The target surface covered by the binder is a mixed patch of short strands and loops. It offers exposed aromatic side chains, several basic residues, and a strand edge carrying hydroxyl groups and free backbone positions. It belongs to a coagulation factor VIII-like protein from amniotes, and the binder is a minibinder of 93 residues. Structures and outcomes alike were computed: each verdict on binding came from a model's estimate of the interface, and nothing was measured.

Target sequence: CSMPLGMESKSILNEQITASSWVDNVFATWSPFLARLNLKGRINAWRPEVDSTAEWLQVNFKKIVRVTGLITQGAKSAFTHMFVKEFSLSTSIDGQNWTSVLQHGEKQVFQGNHDYFQPVMNFLDVPFFAKYLRIHPLKWNKHIALRMEVLGCDNEQTDS

Starting binder: GEDEEDEDEEGEGGESPERRARREAKIREKLMELPEIRNLPLYMKEVVNDGVDNLKNVDPDTMSPEELKAEVTKKMKPEDVQEYLAEYKAELQ

Modelled complex:
């Protein structure tokens, strides 16, 4: 299963999308709920308050889902092309205890975007059942900026 | 690797992300002291913010608001501003 779980369609509501921080000032606000694949606009993505590997964006699916992949996309801030080049993922059932997505027993580093506009798709080697997903930027161009879609299906569907 | 444009503007190695955020916040605060900045429409404030986000080696504690505006303006090349305004105008259509 690899259906969009609702970032782009907005079936995942704004309040379900949170982050470690975001840019919020009188000049610009790059809120977590803007991290939706293909969102249009001048400010159309999430940007953390600081550009560091400690930052994350979180989706609360409100139910346990099977997560099979992720599509990521960057953004443009006036003149600056911003995108996440590499990232890791973590998942949780309870929102408290987090499990890193692994490849061959080690934390998987996913290859992300190469420009501000083209989506890049990554599938998990081993799908997870999760209620919460976090994306953790590791490398980026200029600034962290992120739009995304989560791929998977409801856990009531057991065909894979 | 980070082999992209604008990447070699010195300064990243000497400042923590948290100090950078505080520095940028102070720059924004001082820029808002200028009526010409305060009164900009939102789409132009976005341009100013892009400039602030990309400033390096700028110490707001030793610079006047006018000096800070000058530094931000250096990042606003005419061709980039023209492209941005064309994109904004197209979005209004």
């Amino acid at each position: 299963c690899s259906m969009p779980l609702g970032m782009e369609s907005k079936s995942i509501l704004n309040e379900q999308i949170t982050a470690s921080s975001w840019v919020d000032n009188v000049f610009a606000t790059w809120s977590p709920f803007l991290a939706r694949l293909n969102l249009k606009g001048r400010i159309n993505a999430w940007r953390p308050e600081v550009d560091s590997t400690a930052e994350w964006l979180q989706v609360n699916f409100k139910k346990i889902v099977r997560v099979t992949g992720l599509i990521t996309q960057g953004a443009k801030s006036a003149f600056t092309h911003m995108f996440v080049k590499e990232f890791s993922l973590s998942t949780s059932i309870d929102g408290q205890n987090w499990t890193s997505v692994l490849q061959h027993g080690e934390k998987q580093v996913f290859q992300g975007n190469h420009d501000y506009f083209q989506p890049v798709m990554n599938f998990l080697d081993v799908p997870f059942f999760a209620k919460y997903l976090r994306i953790h930027p590791l490398k980026w161009n200029k600034h962290i900026a992120l739009r995304m879609e989560v791929l998977g299906c409801d856990n009531e569907q057991t065909d894979s | 690797g980070e082999d992209e444009e604008d990447e070699d503007e010195e300064g990243e190695g000497g400042e923590s992300p948290e100090r950078r955020a505080r520095r940028e916040a102070k720059i924004r605060e001082k820029l808002m002291e200028l009526p010409e900045i305060r009164n900009l429409p939102l789409y132009m404030k976005e341009v100013v913010n892009d400039g602030v986000d990309n400033l390096k080696n700028v110490d707001p504690d030793t610079m006047s608001p006018e000096e800070l505006k000058a530094e931000v303006t250096k990042k606003m090349k005419p061709e980039d501003v023209q492209e941005y305004l064309a994109e904004y105008k197209a979005e209004l259509q």

On the target, F27 and F79 supplied the aromatic surface, R42, R47 and K76 the positive charge, and S77 to T80 the polar strand edge. In the starting model, the binder's helix 3 crossed the centre of this patch. Its D50 hydrogen-bonded to S77 and T80, and its D53 formed a salt bridge with R47. The binder's E83, E87 and E91, on helix 5, faced K76 and R42. Each candidate below was compared with the reference, the best design up to that point.

## P17→H

The first candidate carried one mutation in helix 1. In the reference, P17 rested against V50 and S52 of the target. Variant P17→H behaved as a compromised binder in the prediction, and the reference was kept. The model gave no dependable placement for H17. Histidine is more polar than proline, which may suit V50 less well.

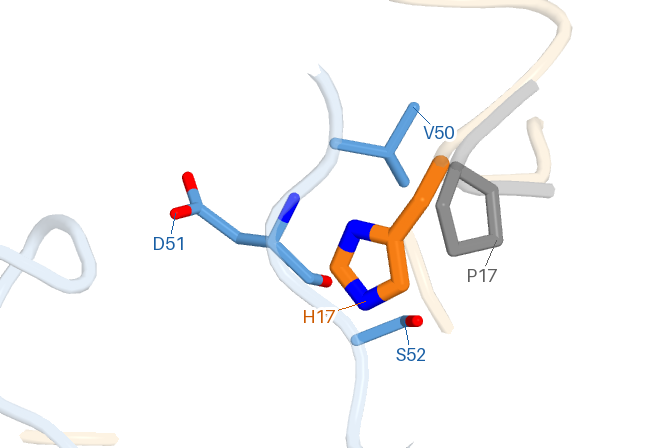
Close-up of P17→H, with the old side chain in gray, the new one in orange, and target residues V50, D51 and S52 in blue. Throughout, dashed lines are the polar contacts of just the one model drawn; the discussion ignores those that don't recur across predictions.

## D3→N + E46→K

This candidate paired a loop mutation with one in helix 3. D3 had no steady contact with the target, while E46 lay against I43. With both mutations, the complex was predicted to be far less stable, and the reference stayed. Neither new side chain was placed reliably. Lysine would bring positive charge towards a region that already holds the target's R42, a plausible cause, though the pair was not separated.

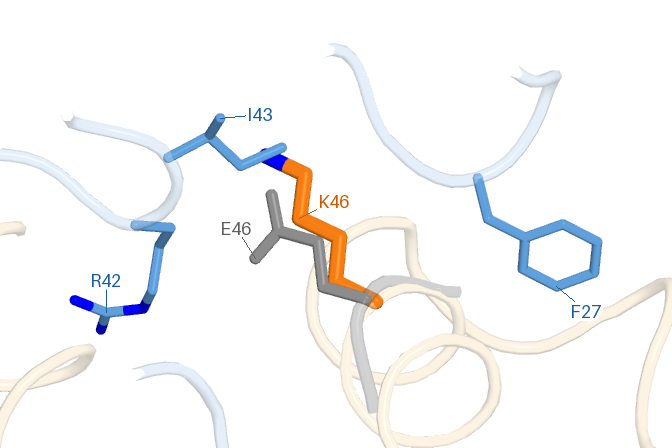
Close-up of E46→K beside target residues F27, R42 and I43.

## E46→V

Here position 46 changed alone, again from a glutamate touching I43. Under E46→V, the predicted affinity moved sharply upward, and the variant became the new reference. V46 kept the contact with I43, and the binder's D50 gained packing on S77 and a side-chain hydrogen bond to the backbone of T80. Valine probably suits I43 better because both are hydrophobic.

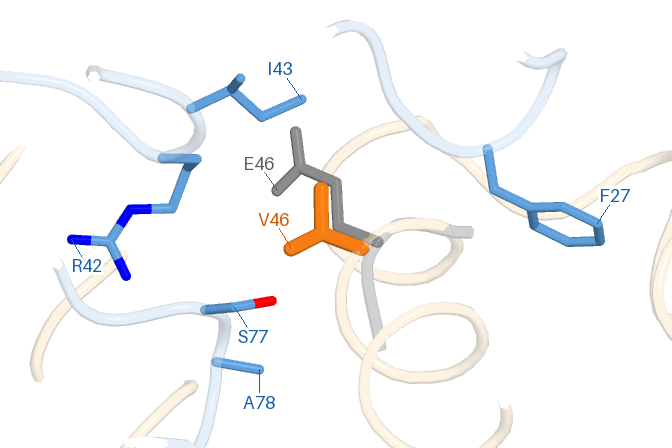
Close-up of E46→V with target residues F27, R42, I43, S77 and A78.

## E5→V + D50→I

E5, in the N-terminal loop, had no steady contact. D50 lay against S77, A78 and F79, and its side chain hydrogen-bonded to T80 through both that residue's backbone and its side chain. Following the two mutations, the binder was predicted to bind the target much more weakly, so the reference was unchanged. The model settled on no firm position for either new residue. Isoleucine's side chain cannot form hydrogen bonds, which may explain the loss, although E5→V was also present.

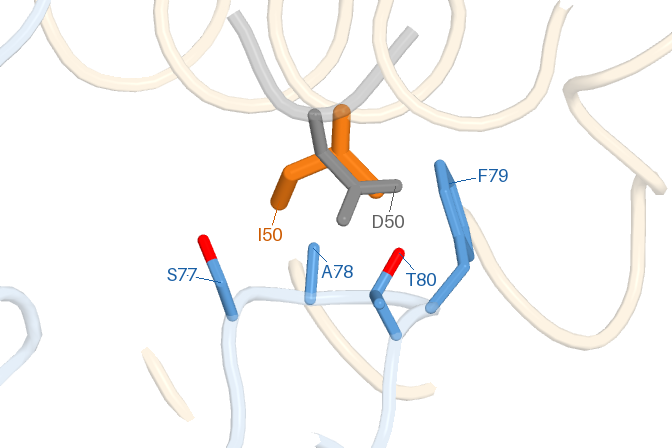
Close-up of D50→I at target residues S77, A78, F79 and T80.

## D50→V

This candidate tested position 50 alone, where the aspartate made the same packing and hydrogen bonds as before. Predicted binding was examined for D50→V, and the result was a large loss relative to the reference, which was retained. V50 of the binder had no trustworthy placement. Like isoleucine, valine has no side-chain group to hydrogen-bond with T80, the likeliest reason for the loss.

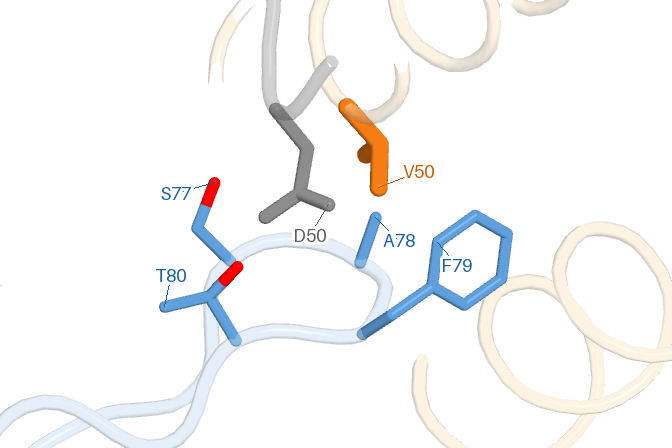
D50→V laid onto the earlier design's pose, near target residues S77, A78, F79 and T80.

## M76→Q + V81→I

Both residues lay near the target's F79. M76, in a loop, had no steady contact in the reference, and V81, in helix 5, made only marginal contact. Variant M76→Q + V81→I behaved as an improved binder by prediction and became the reference. Q76 now packed against F79, while I81 remained marginal. P17 lost its contact with D51, and D53 its packing on H143. The new contact at position 76 may have helped, but the two mutations were not separated.

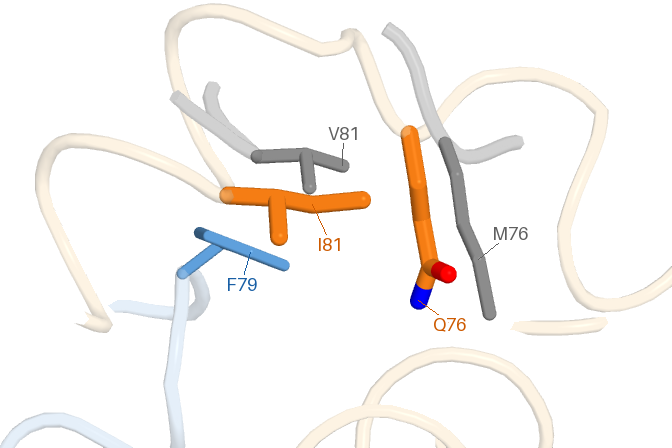
Close-up of M76→Q + V81→I around target residue F79.

## P17→E + D50→F

P17 now touched only V50 of the target. D50 still packed on S77 and A78 and hydrogen-bonded to S77 and T80. With both mutations, the complex was predicted to be far less stable, and the reference stood. Neither replacement was confidently positioned. Phenylalanine, like valine, cannot replace the aspartate's side-chain hydrogen bonds; what P17→E contributed is unknown.

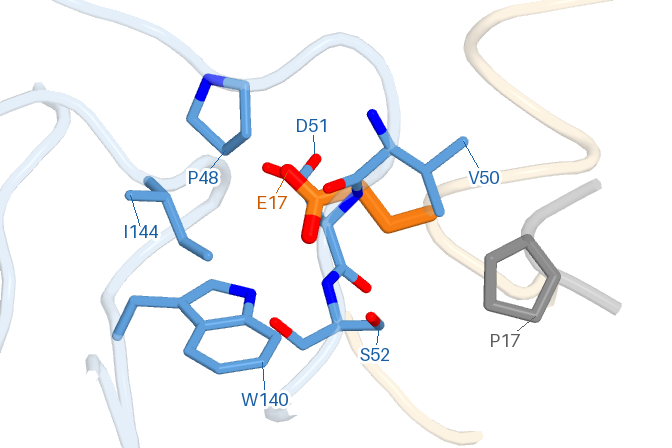
P17→E laid onto the earlier design's pose, near target residues P48, V50, D51, S52, W140 and I144.

## N49→A + Y88→E

N49, in helix 3, packed on F27 and A28, and Y88, in helix 5, packed on R42. Under N49→A + Y88→E, the predicted affinity moved downward, and the reference was kept. A49 only grazed F27. E88 formed a salt bridge with R42, but E91 lost its own salt bridge with that residue, and D50 lost its hydrogen bond to S77. The new charge pairing may therefore have replaced an old one rather than added to it.

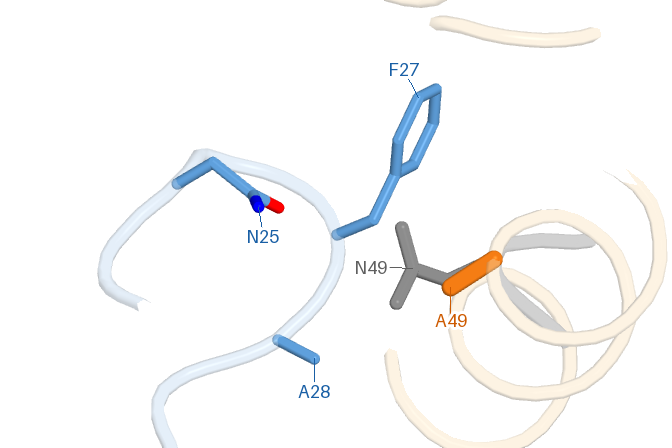
Close-up of N49→A with target residues N25, F27 and A28.

## I37→V + E91→H

I37, in helix 2, packed on F27. E91, near the end of helix 5, packed on G41 and formed a salt bridge with R42. Following these mutations, the binder was predicted to bind the target more weakly, and the reference did not change. V37 kept its contact with F27, whereas H91 turned up against K40. E87 lost its salt bridge with R42, and D50 its hydrogen bond to S77. Removing an acid that faced R42 is the likelier cause, though not an isolated one.

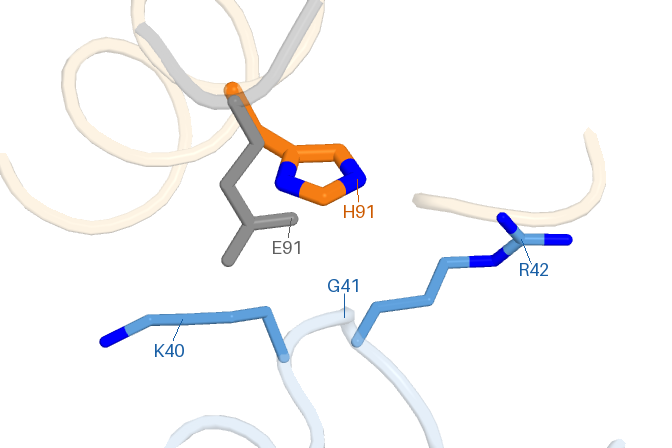
Close-up of E91→H with target residues K40, G41 and R42.

## A21→V + N49→S

A21, in helix 1, made slight contact with V50 of the target, and N49 packed on F27 and A28. Predicted binding was examined for the pair, and the result was a gain over the reference, which this variant replaced. V21 lightly touched the target's E49 and V50, S49 made only light contact with F27 and A28, and L31 gained packing on F27. These modest changes do not clearly explain the gain or assign it to either mutation.

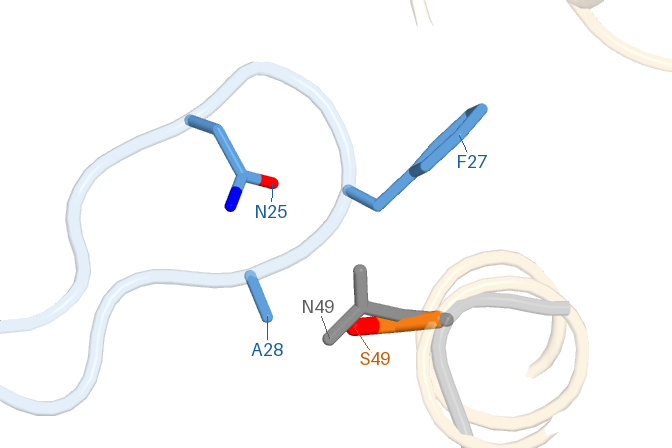
Close-up of N49→S with target residues N25, F27 and A28.

## K45→Q + V46→E

K45 packed on F27, and V46 packed on I43. Variant K45→Q + V46→E behaved as a severely compromised binder in the prediction, leaving the reference in place. Q45 kept its contact with F27. E46 gained packing and a salt bridge with R42 but lost I43, while L31, Y84 and E91 each lost a contact. The new salt bridge apparently did not repay the loss of a hydrophobic side chain beside I43.

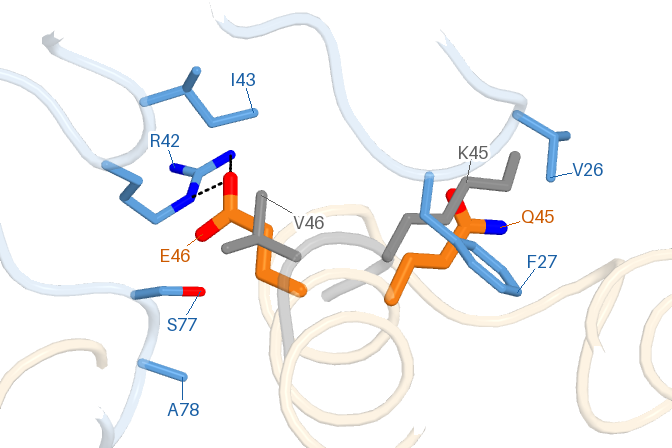
Close-up of K45→Q + V46→E with target residues V26, F27, R42, I43, S77 and A78.

## L42→F + I81→L

The binder's L42, in helix 3, made marginal contact with F27, as did I81 with F79. With both mutations, the complex was predicted to be more stable, and the variant became the reference. F42 packed on the target's R42, while L81 remained marginal. The larger aromatic ring probably offered R42 more surface, though the share due to I81→L is unknown.

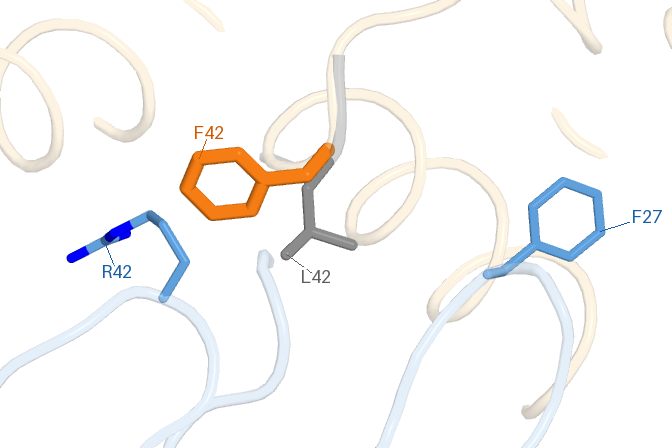
Close-up of L42→F with target residues F27 and R42.

## D50→N + N54→H

D50 packed on S77, A78 and F79 and hydrogen-bonded to T80. N54, also in helix 3, hydrogen-bonded to T80 and H143. Under D50→N + N54→H, the predicted affinity moved sharply downward, and the reference was retained. Neither new residue was placed with confidence. Asparagine can still hydrogen-bond but lacks aspartate's negative charge, which may matter here; the pair leaves this open.

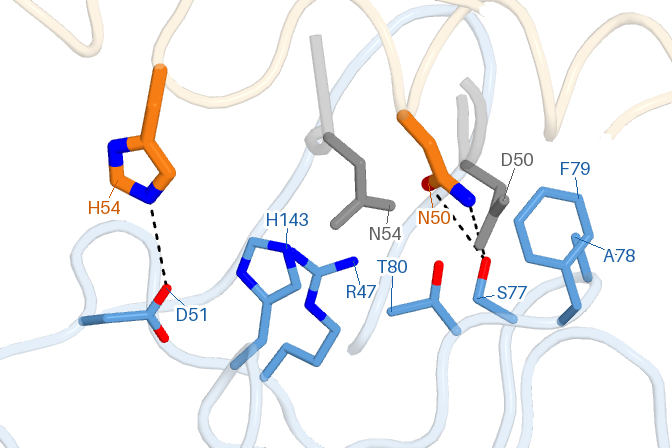
Close-up of D50→N + N54→H with target residues R47, D51, S77, A78, F79, T80 and H143.

## R28→G + E87→R

R28, in helix 1, packed on N25 and F27, and E87 formed salt bridges with R42 and K76. Following the two mutations, the binder was predicted to bind the target much more weakly, so the reference stood. The model offered no reliable position for G28 or R87. Glycine has no side chain to cover F27, and arginine would set positive charge against R42 and K76. Either could have contributed.

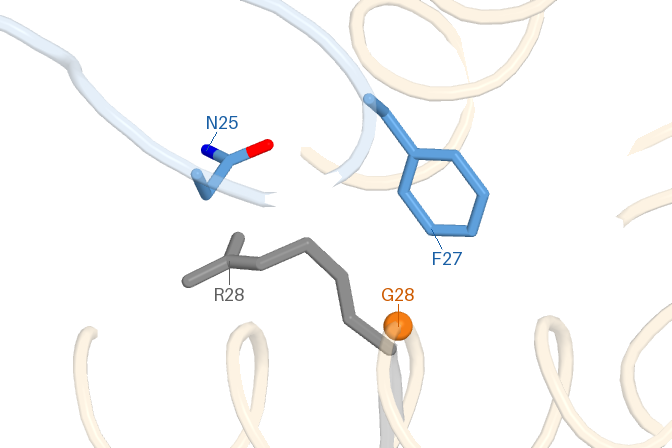
R28→G laid onto the earlier design's pose, near target residues N25 and F27.

## P17→L + Y88→R

P17 packed on V50, and Y88 packed on R42. Predicted binding was examined for the pair, and the result was a large loss relative to the reference, which was kept. L17 still touched V50, and F42 gained a contact with I43, but R88 sat close to R42. Repulsion between the two positive charges is the probable reason.

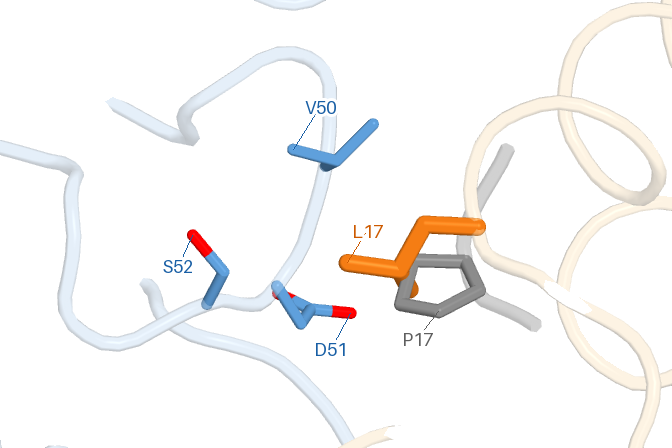
Close-up of P17→L with target residues V50, D51 and S52.

## V21→N + D50→E

V21 lightly touched E49 and V50 of the target, and D50 held its usual place against S77 to T80. Variant V21→N + D50→E behaved as a severely compromised binder in the prediction, and the reference was unchanged. N21 hydrogen-bonded to E49, and E50 hydrogen-bonded to T80 and to the backbone of A78, F79 and T80. However, N54 lost its hydrogen bonds to T80 and H143. The longer glutamate may have disturbed its neighbours, so added bonds did not mean a better prediction.

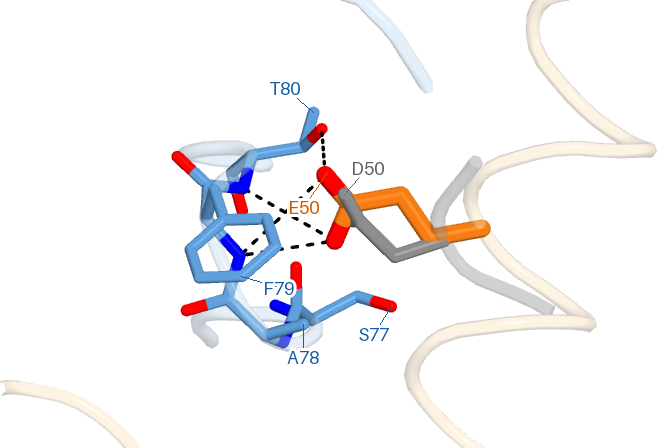
Close-up of D50→E with target residues S77, A78, F79 and T80.

## The final design and what the target favors

The best design overall was the L42→F + I81→L candidate, which also carried the mutations accepted earlier. It was predicted to bind far better than the starting binder.

Final binder: GEDEEDEDEEGEGGESPERRVRREAKIREKLMELPEIRNLPFYMKVVVSDGVDNLKNVDPDTMSPEELKAEVTKKQKPEDLQEYLAEYKAELQ

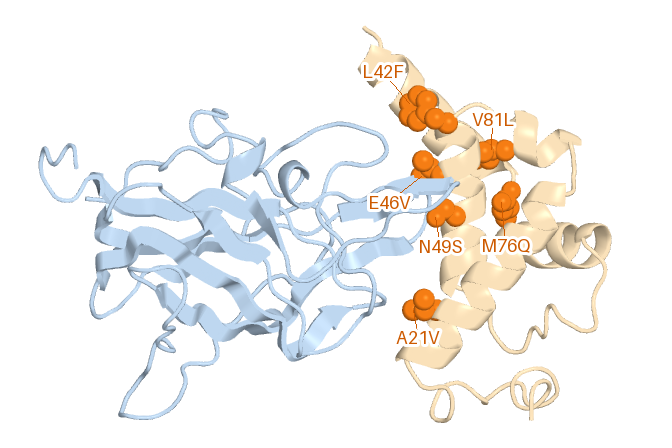
The whole final complex, with the target in pale blue, the binder in pale orange, and the side chains that differ from the start as orange spheres.

The predictions favor a binder that keeps aspartate at position 50, against the target's S77 to T80. Valine there was unfavorable by itself, and isoleucine, phenylalanine, asparagine and glutamate were unfavorable in pairs. Position 46 calls for a hydrophobic side chain beside I43: valine alone brought a large gain over glutamate, and charged residues there accompanied losses.

Around R42 and K76, the predictions favor acids at positions 87 and 91 and an aromatic residue at 88. Added positive charge is best avoided there, although every test at these positions came in a pair. Phenylalanine at 42 and glutamine at 76 are reasonable choices against R42 and F79, with the same reservation. Proline at 17 is best kept, since histidine alone was unfavorable.

F27 is covered by several side chains, including R28, M32, I37 and V48, and this cover seems worth preserving. At position 49, serine appeared in a gain and alanine in a loss, both in pairs, so that preference remains tentative.